# Swap by swap: a minibinder against RecX

The target is regulatory protein RecX from Desulfobacterales, possibly a single domain of it.

Target sequence: MVAATGDARKCLDSALRLLGGRDHGCAELSQKLKRRGFAPPDISQAITECRRLGYLDDRRFCSRFMVQKRRKGYGPLRIAQMLRSKGVSADLVDEAIASNEEAQIEDCRRALVGKVNRDSNARASELKLYRFLLQRGFAPSIVRQVLKASMQGM

Starting binder sequence: GESEEEKMDKLPEDSPERQAFFIVSFYEYLSERAKSEEEKEEIKKEYKALAEDTDEEGLRALIKYLEGKNEFVAALFKEQLKKIEKKQ

This is the structural model for those sequences.
Amino acid sequence: MVAATGDARKCLDSALRLLGGRDHGCAELSQKLKRRGFAPPDISQAITECRRLGYLDDRRFCSRFMVQKRRKGYGPLRIAQMLRSKGVSADLVDEAIASNEEAQIEDCRRALVGKVNRDSNARASELKLYRFLLQRGFAPSIVRQVLKASMQGM
Amino acid sequence: GESEEEKMDKLPEDSPERQAFFIVSFYEYLSERAKSEEEKEEIKKEYKALAEDTDEEGLRALIKYLEGKNEFVAALFKEQLKKIEKKQ
């Protein structure tokens, strides 16, 4: 265990390198520093300093994460799962994934179009499309609406 | 280590193991957030409809991964399988 000595400067340097690669939430960054062997007081100090300097902001992280994952065709349930696995608080996850029904339908429709463009078997694939959209994190009621509308627009 | 969802993302999209993992994960997330009995019943209805929309091959493949993860969700799929088997 290399960092058991309480080396606060090395901990901060490690935090800054991680943040230089991408944005993080506080809990995720703390866990990565813990895995690298830094002691809890050094981690706490590094987190505090990164927040003071503006390099660490949970609300900003969640907002950017939501935008990024929506662009990749993920629905709010999958995004919530990803954020919670990174240790983000339940309240902040709820805030980040909040959207009206119209926005959820549009995101789901976009994911459906992308999948259909890759899949040429229209009739046999309706059940596969249903399960695909659910796995992307769209609620069953949203998926049912989107698939029903898609059939009517044919 | 690698999280369970990261491991599932490496599987093919039509993998029953992957599908079952997310079915359970999202059911549990919604159930934890439900504030009333009406909300809980609506979630149950939505997942029962999911089972009803799953063909026999899919039901058989998914049930083995749902068992041991969430017995209520597994029961929904087993109930639908029994209905299909009775009509044959």

All structures and binding effects described here are predictions, not measurements.

## Round 1: D55→S

What happens when a binder loop aspartate becomes serine?

Result: Computed binding goes down, so the starting sequence remains the working design. D55 rests against the target's L127, but with serine the binder cannot be placed reliably. That contact alone does not explain the loss.

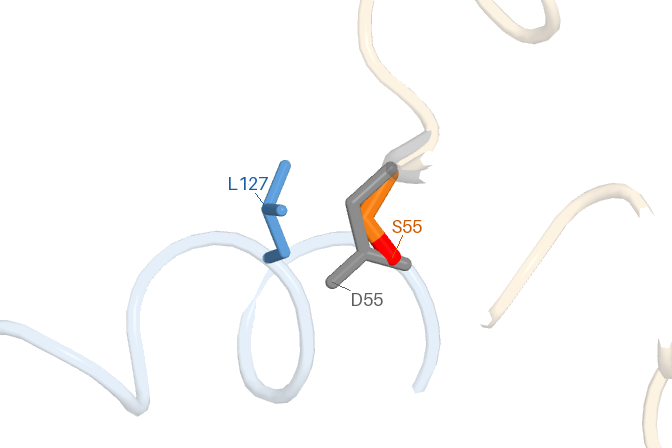
D55→S overlaid on the earlier pose near RecX L127, with the old side chain gray, the new one orange and target residues blue. The close-ups each come from a single predicted structure, whose polar contacts are dashed; the description keeps to bonds found in a majority of the models.

## Round 2: Y47→M

Can methionine replace a tyrosine in the binder's third helix?

Result: The swap is strongly disfavored by the calculation and is dropped. Y47 lies against the target's P140, while the variant has no dependable placement. Aromatic rings stack well on proline, which a flexible methionine may fail to mimic.

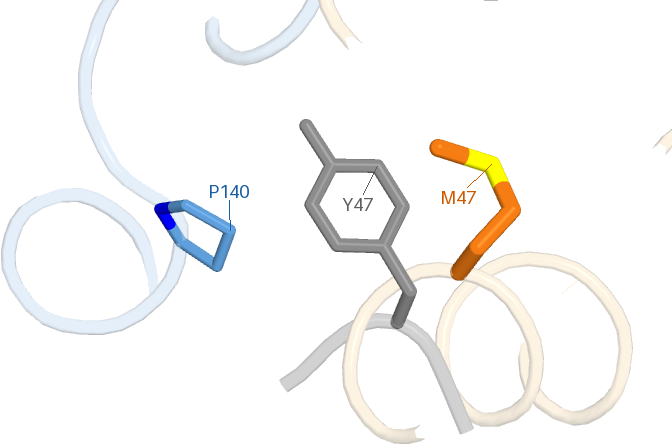
Y47→M beside RecX P140.

## Round 3: S25→L

What does leucine do in place of serine on the binder's second helix?

Result: It is predicted to be neutral, and S25 stays. A hydrogen bond to the target's Q81 becomes a packing contact, and binder F22 loses touch with Q81. The gains and losses may cancel.

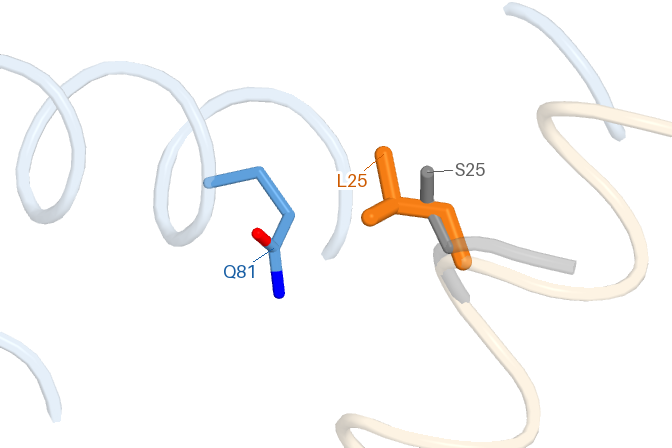
S25→L beside RecX Q81.

## Round 4: D53→Y

How does trading a third-helix aspartate for tyrosine fare?

Result: Computed binding goes up sharply, and Y53 joins the working design. Aspartate touches the target's Y130 and forms a salt bridge with its R144. Tyrosine gives up that bridge, keeps Y130, reaches target L127 and hydrogen-bonds to target E126. Covering this partly hydrophobic patch seems worth more than the charge pair.

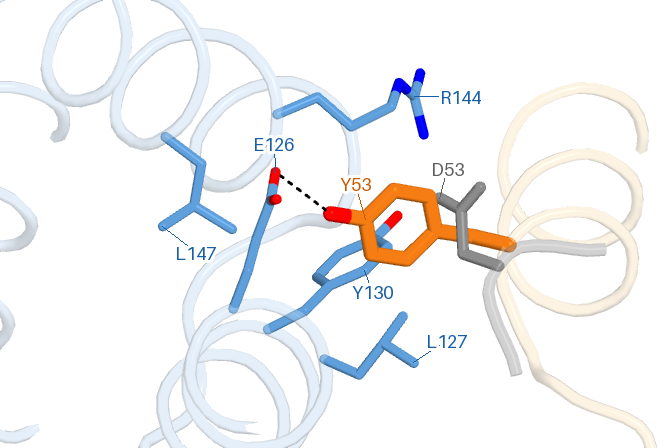
D53→Y among RecX E126, L127, Y130 and R144.

## Round 5: Y47→V

What about a small, branched valine at binder position 47?

Result: It is predicted to be highly deleterious, so Y47 stays. Tyrosine now only grazes the target's P140, yet valine leaves the binder's placement uncertain, as methionine does. So light a contact hardly explains this; the ring may also support the binder's own fold.

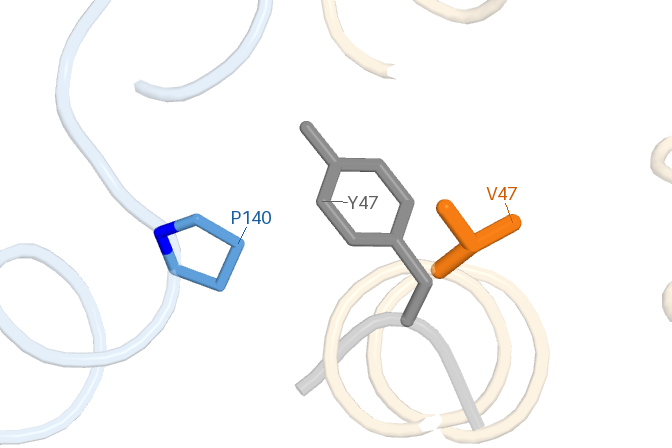
Y47→V beside RecX P140.

## Round 6: Q19→F

What if a second-helix glutamine becomes phenylalanine?

Result: The calculation favors the swap, and it is kept. Both side chains lie against the target's R131 and Q135, and F19 adds a backbone hydrogen bond with Q135. The ring plausibly suits the carbon-rich stems of these polar residues. Elsewhere, binder E32 gains a salt bridge to target R84, while binder Y29 leaves target L77.

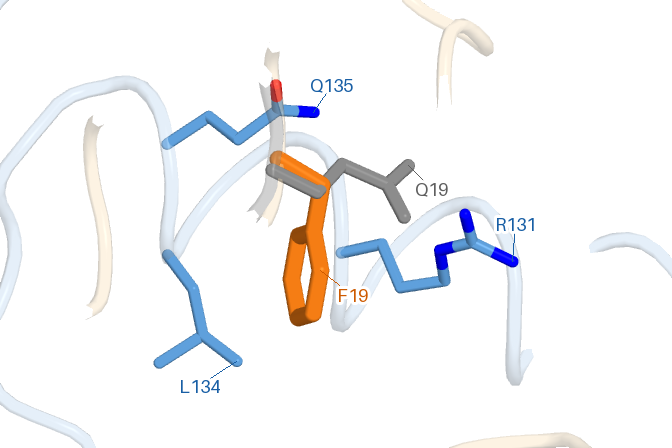
Q19→F among RecX R131, L134 and Q135.

## Round 7: F26→N + K40→L + Y53→M

How do these swaps across the second and third helices add up?

Result: Together they are predicted to be beneficial, and all three carry forward. F26 touches the target's L77, R78, Q135 and G137. The smaller N26 keeps L77 and hydrogen-bonds to the backbone of target L134, something a phenyl ring cannot offer.

Binder Y53, by now against target Y130 and R144, gives way to a methionine against L127 and Y130. Position 40 has no lasting target contact either way. Binder F21 gains target Q81 and binder Y29 gains target L77 and I97, though the F19 backbone bond and the E32 bridge disappear, as does a bridge from binder R33 to target D91. The helix may sit more snugly, but no single swap can take the credit.

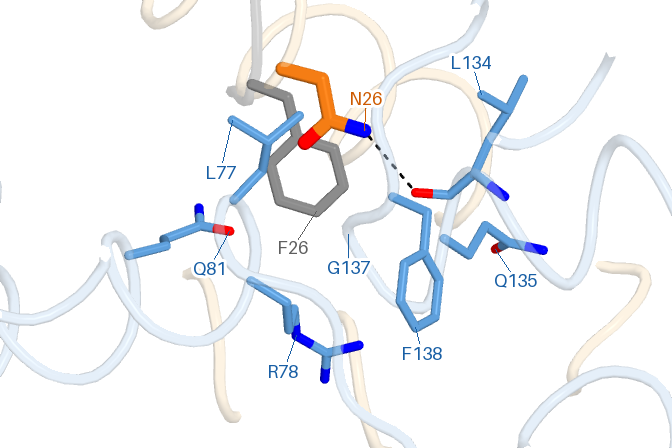
F26→N with RecX L77, R78, L134, Q135 and G137.

## Round 8: E46→R + L50→F + T54→D

What comes of altering the third helix and the loop after it?

Result: Computed binding drops steeply, and the set is discarded. In the working design, E46 forms a salt bridge with target R144, L50 nestles against target Y130 and L134, and T54 brushes target L127. The variant yields no trustworthy complex. Repulsion from R144 or crowding by phenylalanine could be responsible, but the swaps are not separated.

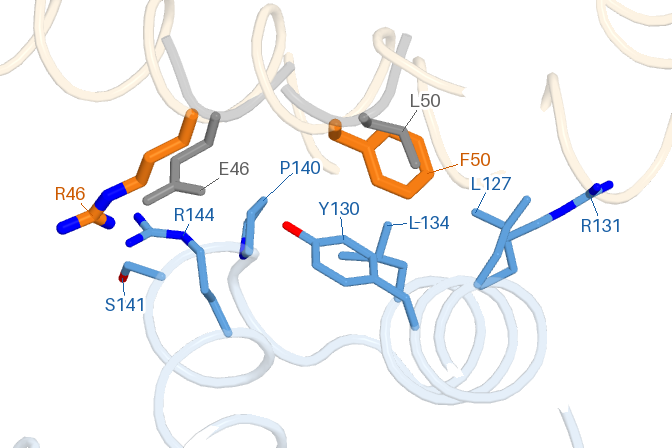
L50→F and E46→R overlaid on the earlier pose, with RecX Y130, L134, P140 and R144.

## Round 9: R18→L + Y29→K + E46→R

And if that charge reversal comes with two second-helix swaps instead?

Result: The calculation strongly disfavors the combination, and none of it is kept. Binder R18 hydrogen-bonds to target Q135, despite sitting near the like-charged target R78. Binder Y29 fits against target L77, A80 and I97 and hydrogen-bonds to D94. The new contacts cannot be reliably modelled. E46→R features in this loss and the previous one, making it a suspect without proving it the cause.

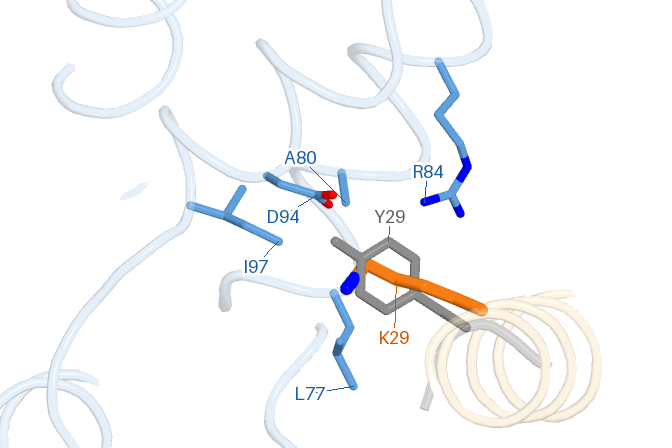
Y29→K among RecX L77, A80, R84, D94 and I97.

## Round 10: E5→P + F19→Y + Y29→H

What do a first-helix proline and two altered rings bring?

Result: Computed binding holds about level, and the working design stands. P5 keeps target Q81 but loses the salt bridge to target R78. Y19 retains the contacts of F19 and adds a backbone hydrogen bond with target Q135. H29 keeps target L77, exchanging A80, I97 and D94 for a hydrogen bond to target R84. Individual effects may offset each other.

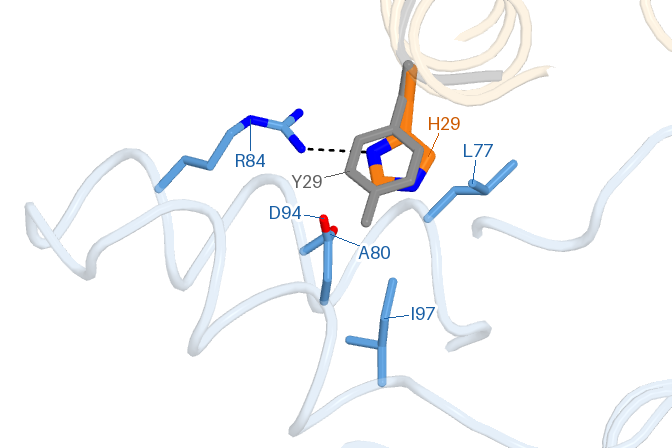
Y29→H among RecX L77, A80, R84, D94 and I97.

## Round 11: Y47→F

Does the hydroxyl of binder Y47 matter?

Result: Removing it is predicted to be neutral, and the swap is not adopted. Phenylalanine still meets the target's P140, although binder I23 loses target L134. Set beside methionine and valine, this suggests that the aromatic ring is what counts.

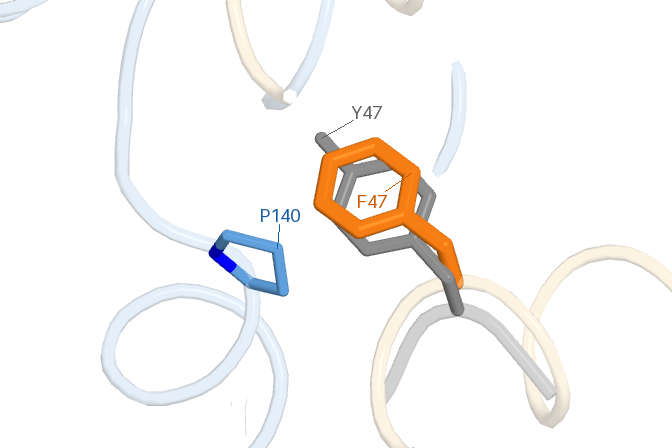
Y47→F beside RecX P140.

## Round 12: T54→I

What if a loop threonine becomes the more hydrophobic isoleucine?

Result: The calculation shows no real preference, so T54 remains. Isoleucine turns a glancing touch on target L127 into a fuller contact, and binder M53 reaches target E126. Extra contact here apparently adds little.

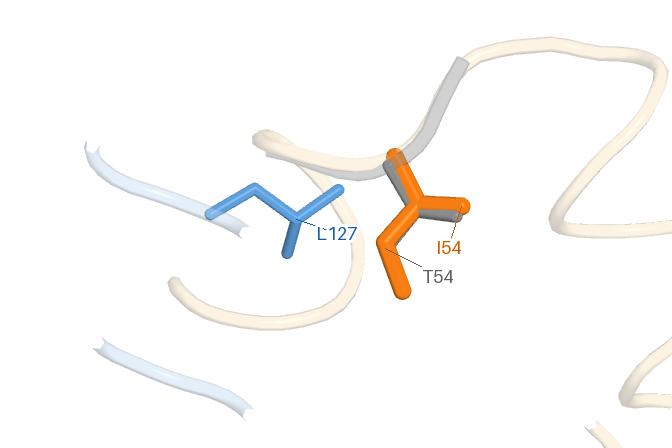
T54→I beside RecX L127.

## Round 13: F21→W

How does a larger ring fare at second-helix position 21?

Result: Computed binding is essentially unchanged, and F21 stays. Phenylalanine leans on the target's Q81, whereas tryptophan only skims it. Binder E13 and I23 also lose target F132 and L134, respectively. These contacts seem to have some slack.

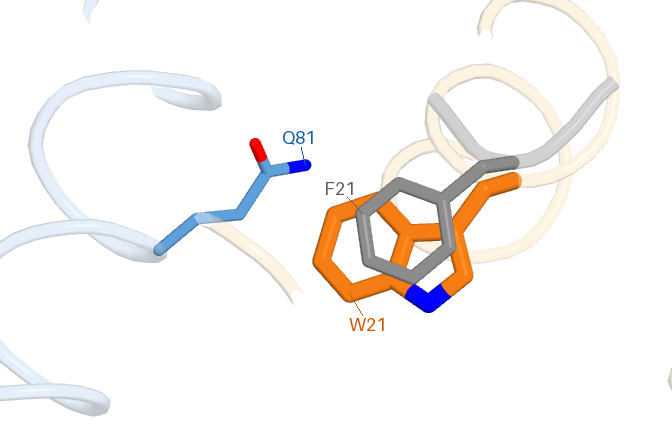
F21→W beside RecX Q81.

## Round 14: F22→Y + M53→E + L66→K

What follows from adding a hydroxyl and two charges?

Result: The trio is predicted to be strongly deleterious and is left behind. Y22 keeps the contacts of F22 with target R78, Q81 and Q135, adding a hydrogen bond to R78. E53 holds target Y130 but loses L127. Position 66, in the fourth helix, has no steady target contact before or after. A charge may suit the L127 patch poorly, echoing round 4, or K66 may unsettle the fold; neither effect is isolated.

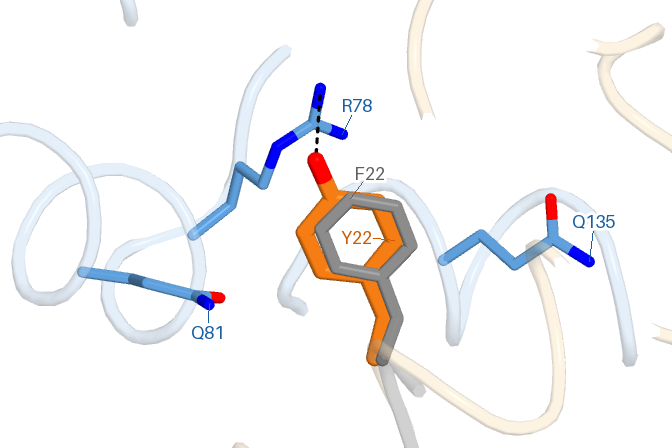
F22→Y among RecX R78, Q81 and Q135.

## Round 15: R33→K

Can lysine stand in for this second-helix arginine?

Result: The exchange is predicted to be neutral, and R33 is retained. Both form a salt bridge with target D94 while lying near the positive target R84. Lysine loses arginine's packing against D94, while binder Y29 and E32 pick up R84. Either positive side chain seems to serve.

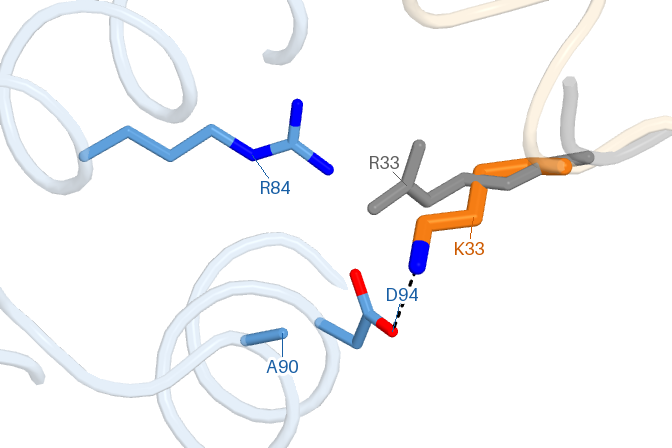
R33→K with RecX R84, A90 and D94.

## Round 16: S25→A

What happens when binder S25 loses its hydroxyl?

Result: Computed binding barely moves, and serine stays. Its hydrogen bond to target Q81 gives way to a faint touch. As with leucine, the bond appears dispensable.

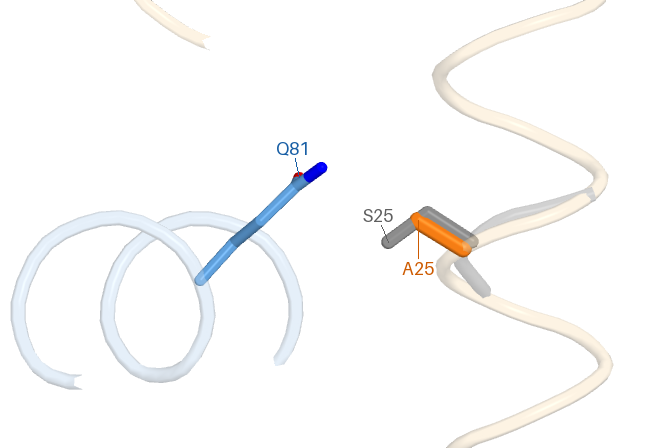
S25→A beside RecX Q81.

## The final design: Q19→F + F26→N + K40→L + D53→M

The best design comes from round 7. Its computed binding is far above that of the start, and its interface is predicted with confidence.

Final sequence: GESEEEKMDKLPEDSPERFAFFIVSNYEYLSERAKSEEELEEIKKEYKALAEMTDEEGLRALIKYLEGKNEFVAALFKEQLKKIEKKQ

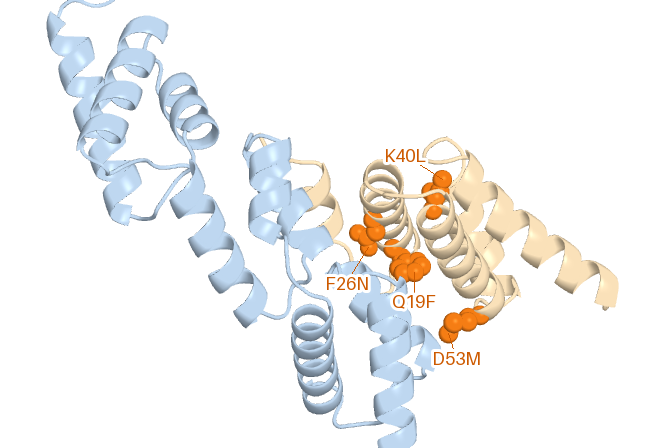
The final complex, with RecX pale blue, the binder pale orange and the side chains that differ from the start as orange spheres.

## What RecX wants from a binder

The predictions favor an interface carried by the binder's second and third helices. On the second, they favor an aromatic residue at 19 against target R131, L134 and Q135. The best design also sets F22 against target R78 and Q81, N26 at the backbone of target L134, and Y29 against target L77, A80 and I97, though none of these is tested alone. Arginine or lysine at 33 pairs with target D94.

On the third helix, the calculation favors tyrosine or phenylalanine at 47, beside target P140, and a large uncharged residue at 53, over target L127 and Y130. The best design retains L50 against target Y130 and L134, and the negative E46 opposite target R144. Binder positions 21, 25 and 54 tolerate the single swaps tried, with no predicted gain.

The predictions argue against removing the ring at 47 or replacing D55 with serine. With less certainty, because the evidence comes from combined swaps, they also argue against arginine at 46 and glutamate at 53.